# Reading a minibinder's interface with an SHSP domain-containing protein

The binder covers a surface in two parts: an extended strand at the target's N-terminus, and a leucine-rich helical stretch with a few polar and aromatic residues nearby. The target is an SHSP domain-containing protein from Chloroflexota, and the binder is an 81-residue miniprotein. Every structure and binding change here comes from a computer model's assessment of predicted interfaces, not from measurement.

Target: MRMRYRSVTYRYTDGSGQQLQRHYRQLLQEVLWQSQQALLQHSEVWRPPADIRESAEQVVVKIELAGMSEDEINVTLYEDALVVSGERRDDNEDRENLYYQEAQIRYGPFRLEVFIPSPIDREAVTARYENGFLWVTLPKLPATHSEPQRVQVRQSATEK

Starting binder: LSAALRRAHRRLIAAVIERAMELLRRKDLNAPRVRVEINQPFRAVETDEDGNEVSVSVESATAEIVNGTFDLTLHDLEFDF

Modelled complex:
Amino acid sequence: MRMRYRSVTYRYTDGSGQQLQRHYRQLLQEVLWQSQQALLQHSEVWRPPADIRESAEQVVVKIELAGMSEDEINVTLYEDALVVSGERRDDNEDRENLYYQEAQIRYGPFRLEVFIPSPIDREAVTARYENGFLWVTLPKLPATHSEPQRVQVRQSATEK
Amino acid sequence: LSAALRRAHRRLIAAVIERAMELLRRKDLNAPRVRVEINQPFRAVETDEDGNEVSVSVESATAEIVNGTFDLTLHDLEFDF
């Protein structure tokens, strides 16, 4: 199957040059989200709000997902992305004489895809659901291939 | 849509944005309008779980900053799956 688009424009409104250099990850995440919504998945799938924080040692993703149990949330780590998905069911009971005046809470299937370009220690990833927030902690692997190699040092009897 | 196509798409977008940022570093980012042309194609290829090749490509791109808004335009974006 082939889908072709002559011109597609993505817009990032906090896009001053200095903010772009500091917030490259946020730019990338937003462009990916817009493209996926428009081009790759149905508009019926909503994106949970999330904060993504990063240090030299880890990435921590905090996702707002109230009204669920932990077994209803799917968390999958791919080679370059964390994917959080599931379905939030509408828990509003039908009651006689109640009509919606405002309906802003999003229900139904959801998906959040977070691009993680850094190598992750996949065995140390944890996820916890607490107070309506999902917390995913992704410890990074060291920047080098492997552990520092011990270089064997031969004693020299000639220098003190 | 397959995980492979989504991965190809992520790789393509990341490559385009990385190139845009390289070119933008050479510009006066305090100017009222900054524009770079990315006159190179990009293609990302992955294999799905059935062994079929999937790909995403663009022929060129334009990145622009005006009034604190960043616009990225992809020209001739194609998904093949």

Each design makes swaps in the parent, the best binder so far, and is compared with it.

## F79R+D80Y

Q: Binder Phe79 pairs its backbone with target Met3 and rests against Met3, Tyr5, Leu39 and Leu40. Binder Asp80 grazes target Met1 and Arg2. Is F79R+D80Y likely to harm binding?

A: Yes, severe harm is predicted, and no reliable complex emerges. Putting arginine's charge among greasy side chains is a plausible cause, though Tyr80 may contribute.

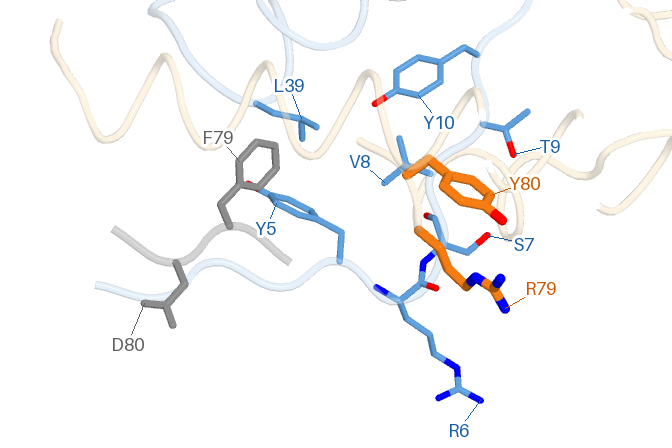
F79R+D80Y overlaid on the parent's pose near target Tyr5 and Leu39, with old side chains gray, new ones orange and target residues blue. In every panel, a dashed line is a polar contact in that particular model; the text follows the consensus of the predictions, so the two can differ.

## E18D+L72P

Q: Binder Glu18 brushes target Tyr24, and Leu72 hydrogen-bonds through its backbone to target Tyr10. Is E18D+L72P likely to gain or lose affinity?

A: It is likely to lose a great deal, and its placement becomes uncertain. Proline lacks an amide hydrogen, so it may disrupt the strand pairing.

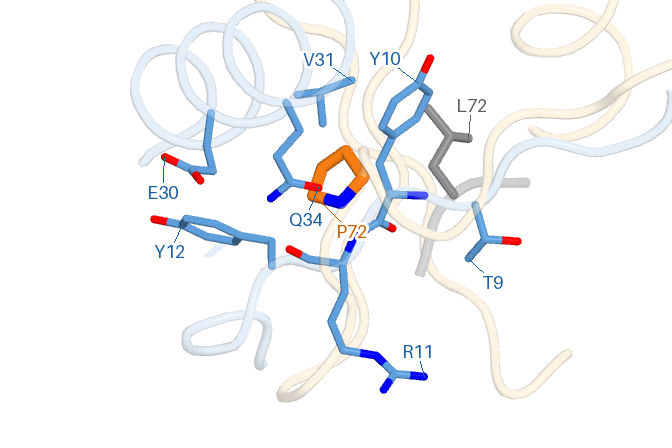
L72P overlaid on the parent's pose near target Tyr10 and Val31.

## A14L+I65S+F70L

Q: Binder Ala14 touches target Leu28 and Phe115, and Ile65 touches target Leu20. Binder Phe70 lies against target Tyr12, Leu20 and Leu27. How does A14L+I65S+F70L compare with the parent?

A: It probably underperforms. Leu14 makes only glancing contact, and Ser65 trades target Leu20 for Ser16 and a hydrogen bond to the Gly17 backbone. Leu70 keeps a backbone bond to target Tyr12 but stops packing against it. Thinner hydrophobic contact could explain the drop.

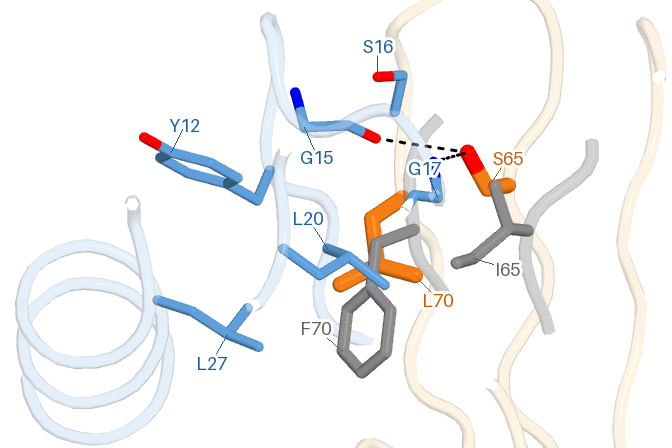
F70L and I65S beside target Tyr12, Ser16, Gly17, Leu20 and Leu27.

## R25K+D80E

Q: Binder Arg25 skims target Gln21, and Asp80 skims target Met1 and Arg2. Is R25K+D80E a stronger or weaker binder than the parent?

A: Neither; predicted binding is about equivalent, and the parent stays. Lys25 remains peripheral, while the longer Glu80 forms a salt bridge with target Arg2. Ion pairs at an interface's edge often add little, because water competes for them.

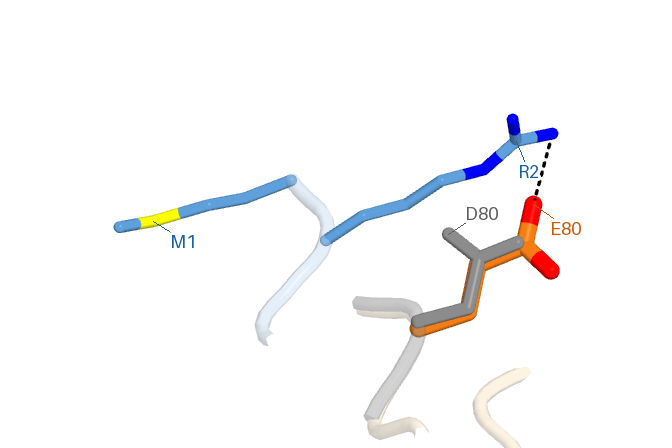
D80E beside target Met1 and Arg2.

## L1V+L72D+D80M

Q: Binder Leu1 touches target Leu40, Leu72 pairs with target Tyr10, and Asp80 lies at the fringe. Does L1V+L72D+D80M compromise binding?

A: Yes, the prediction is far poorer, without a trustworthy binding mode. Aspartate can make backbone bonds but is a poor strand former, and its charge may be unwelcome at position 72.

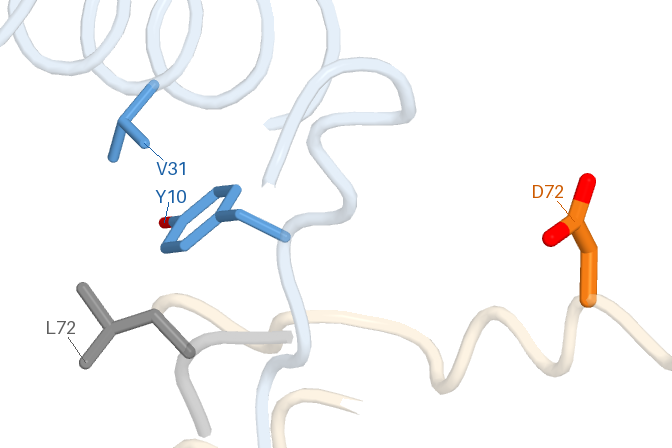
L72D overlaid on the parent's pose near target Tyr10 and Val31.

## L5S+E18K+L72K

Q: Binder Leu5 has no steady partner, Glu18 grazes target Tyr24, and Leu72 pairs with target Tyr10. Would L5S+E18K+L72K outcompete the parent?

A: No, it is predicted to lose badly, and the model cannot place it reliably. Proline, aspartate and lysine at 72 all accompany large losses. That suggests a need for a hydrophobic strand residue, although none is tested alone.

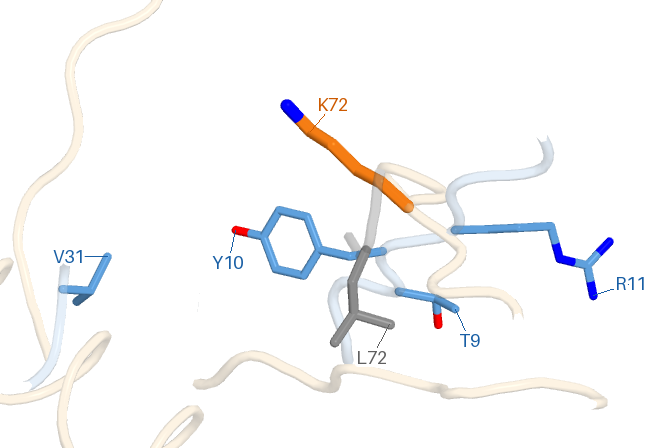
L72K near target Tyr10 and Val31.

## R6Y+R11L+D80E

Q: Binder Arg6 hydrogen-bonds to target Gln41 and presses against the like-charged target Arg111. Binder Arg11 brushes target Asp80, and the binder's own Asp80 brushes target Met1 and Arg2. Is R6Y+R11L+D80E likely to be harmful?

A: No, it is likely beneficial, and it becomes the parent. Tyr6 gives up the hydrogen bond but meets target Arg111 without repulsion. Leu11 stays marginal, and Glu80 bridges to target Arg2. Since D80E appeared in a neutral design, relief of repulsion is the likelier explanation.

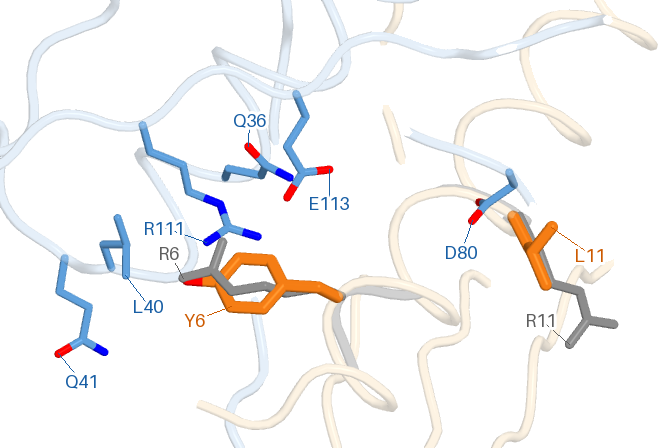
R6Y and R11L near target Gln41, Asp80, Arg111 and Glu113.

## I17V+E80W

Q: Binder Ile17 nestles among target Tyr24, Leu27, Leu28 and Val31, and Glu80 forms a salt bridge with target Arg2. Should I17V+E80W gain or lose affinity?

A: It is likely to lose affinity. Val17 retains only target Tyr24, and Trp80 touches Arg2 without the charge pairing. Valine is one carbon shorter than isoleucine and probably underfills the hydrophobic patch.

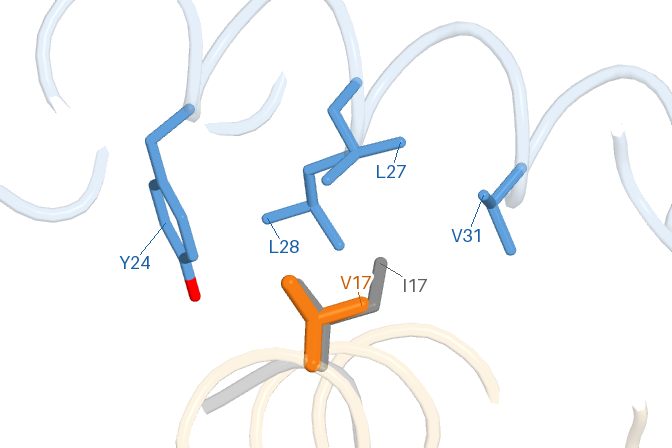
I17V beside target Tyr24, Leu27, Leu28 and Val31.

## Y6R+I13L

Q: Binder Tyr6 leans on target Arg111, and Ile13 on target Val31, Leu32 and Ser35. How does Y6R+I13L fare against the parent?

A: It probably does worse. Arg6 again brings a positive charge near target Arg111, and Leu13 loses target Ser35. The result fits the repulsion idea, but leucine's different branching could also matter.

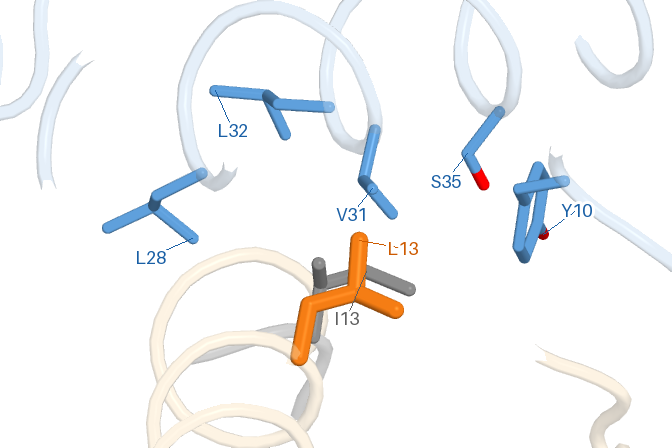
I13L beside target Val31, Leu32 and Ser35.

## F70Y+T73D+E80L

Q: Binder Phe70 contacts target Tyr12, Gly15, Leu20 and Leu27. Binder Thr73 hydrogen-bonds to target Thr9, and Glu80 pairs with target Arg2. Which describes F70Y+T73D+E80L, stronger or weaker?

A: Much weaker, by prediction, with no dependable arrangement of the chains. Tyrosine's hydroxyl may suit the greasy site poorly, and aspartate favors strands less than threonine does. The causes cannot be separated.

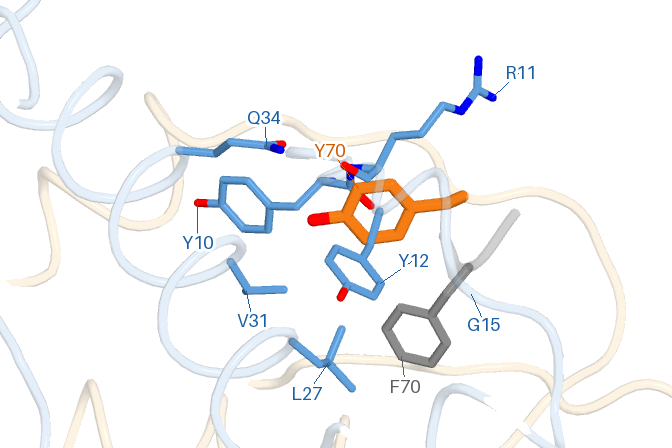
F70Y overlaid on the parent's pose near target Tyr12, Gly15 and Leu27.

## Y6W+H75T+E80G

Q: Binder Tyr6 touches target Arg111, His75 grazes target Arg6 and Ser7, and Glu80 bridges to target Arg2. Does Y6W+H75T+E80G compromise binding?

A: No, it is a predicted improvement and becomes the parent. Trp6 spreads across target Gln36, Leu39, Leu40, Arg111 and Glu113, while Thr75 and Gly80 make little contact. The larger ring plausibly drives the gain, though threonine may also steady the strand. The salt bridge from position 80 appears dispensable.

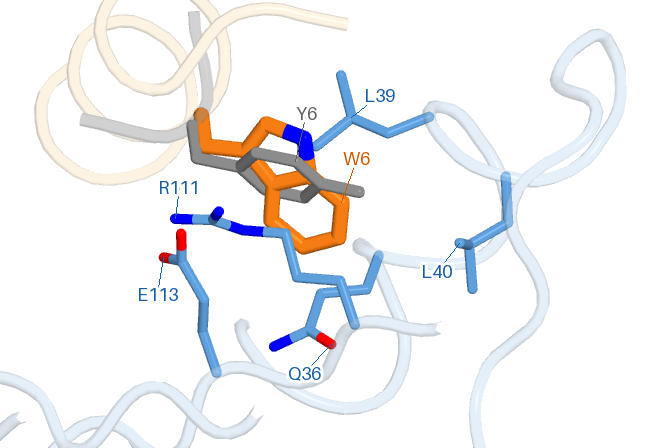
Y6W among target Gln36, Leu39, Leu40, Arg111 and Glu113.

## L1V+I17Q+F81Y

Q: Binder Leu1 meets target Leu39 and Ser43, Ile17 meets target Tyr24, Leu28 and Val31, and Phe81 meets target Met1 and Met3. Would L1V+I17Q+F81Y outcompete the parent?

A: No, it would plausibly lose by a wide margin, and no convincing complex is found. Glutamine's polar amide in the hydrophobic patch is a natural suspect, though either terminal swap may share the blame.

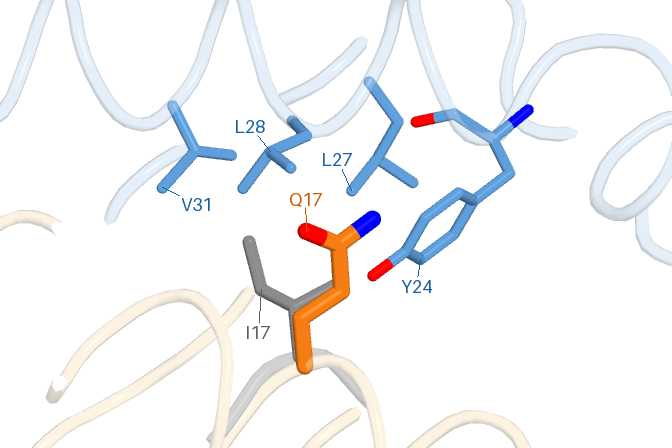
I17Q overlaid on the parent's pose near target Tyr24, Leu27, Leu28 and Val31.

## A14V+L29F+F79W

Q: Binder Ala14 now only skims target Tyr24 and Leu28, and Leu29 touches target Gly17. Binder Phe79 sits against target Met3, Tyr5, Ala38 and Leu39. Is A14V+L29F+F79W likely to hurt binding?

A: Yes, it is likely harmful. Val14 engages target Leu28 and Phe115, and Phe29 adds target Gln18, but Trp79 loses target Tyr5 and Ala38. Tryptophan may be the wrong shape for phenylalanine's niche.

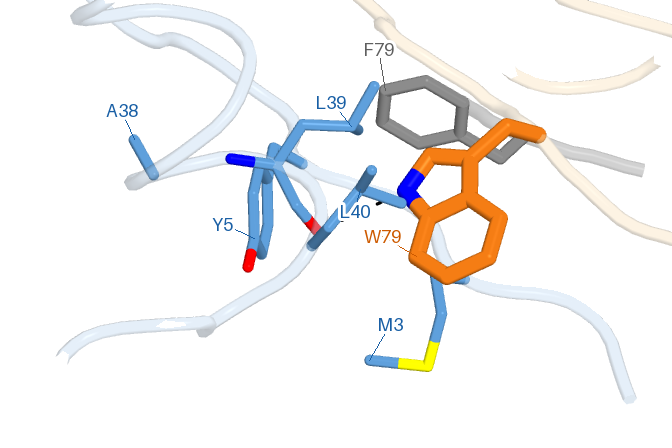
F79W beside target Met3, Tyr5, Ala38 and Leu39.

## A14M+R25K

Q: Binder Ala14 lightly touches target Tyr24 and Leu28, and Arg25 rests on target Gln21. Is A14M+R25K likely to gain or lose affinity?

A: It is likely to gain affinity, and it becomes the parent. Met14 reaches target Leu28, Leu32 and Phe115, while Lys25 just brushes Gln21. R25K appeared in a neutral design, so methionine is the probable contributor. Its flexible, unbranched chain may fit better than leucine or valine, both tried alongside other swaps.

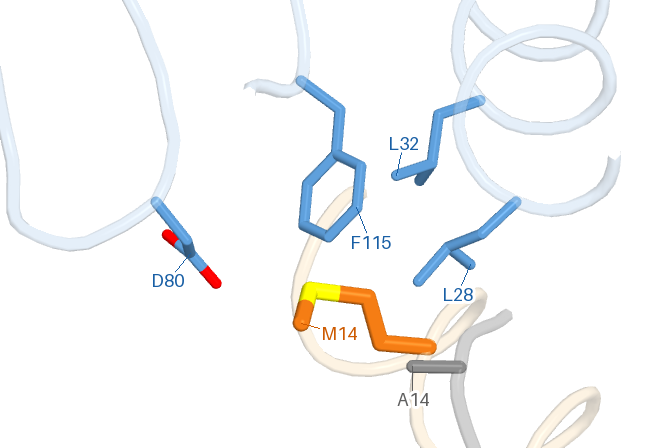
A14M beside target Leu28, Leu32 and Phe115.

## E78L+F79W

Q: Binder Glu78 forms a salt bridge with target Arg2, and Phe79 touches target Met3, Tyr5, Ala38 and Leu39. How does E78L+F79W measure up to the parent?

A: It probably falls far short, and its position on the target is unresolved. Leucine cannot form the salt bridge, which may compound a poor tryptophan fit.

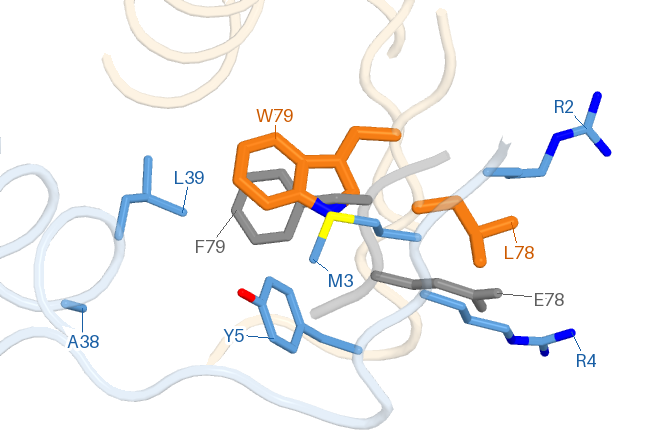
F79W and E78L near target Arg2, Met3, Tyr5 and Leu39.

## What this target wants

The best design comes from the A14M+R25K step and carries R6W+R11L+A14M+R25K+H75T+D80G relative to the start. It is predicted to bind far better than the starting binder, with a confidently modelled interface.

Final binder: LSAALWRAHRLLIMAVIERAMELLKRKDLNAPRVRVEINQPFRAVETDEDGNEVSVSVESATAEIVNGTFDLTLTDLEFGF

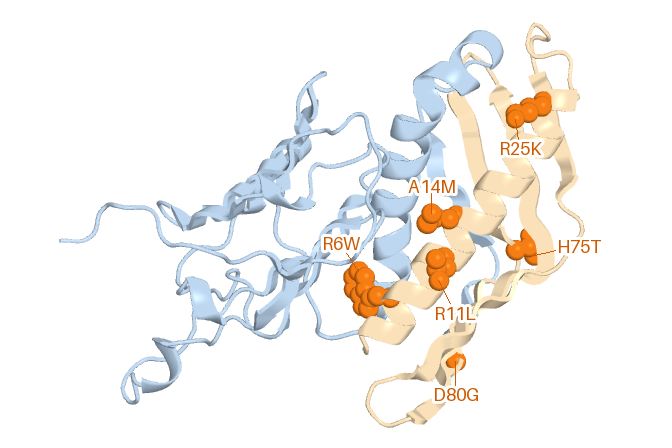
The final complex, with the target pale blue, the binder pale orange and side chains that differ from the start as orange spheres.

On the binder's helix, the predictions favor a large aromatic at 6 beside target Arg111, methionine at 14, and isoleucines at 13 and 17 against the target's leucine-rich helix. Binder Arg10, never varied, forms salt bridges with target Asp80 and Glu113.

Along the binder's strands, they favor unbroken backbone pairing with the target's N-terminus, keeping Phe70, Leu72, Thr73, Glu78, Phe79 and Phe81. Position 80 needs no side chain.

They disfavor a positive charge at 6, a smaller or polar residue at 17, proline or charge at 72, and arginine or tryptophan at 79. Because the swaps come in groups, each of these preferences remains an inference.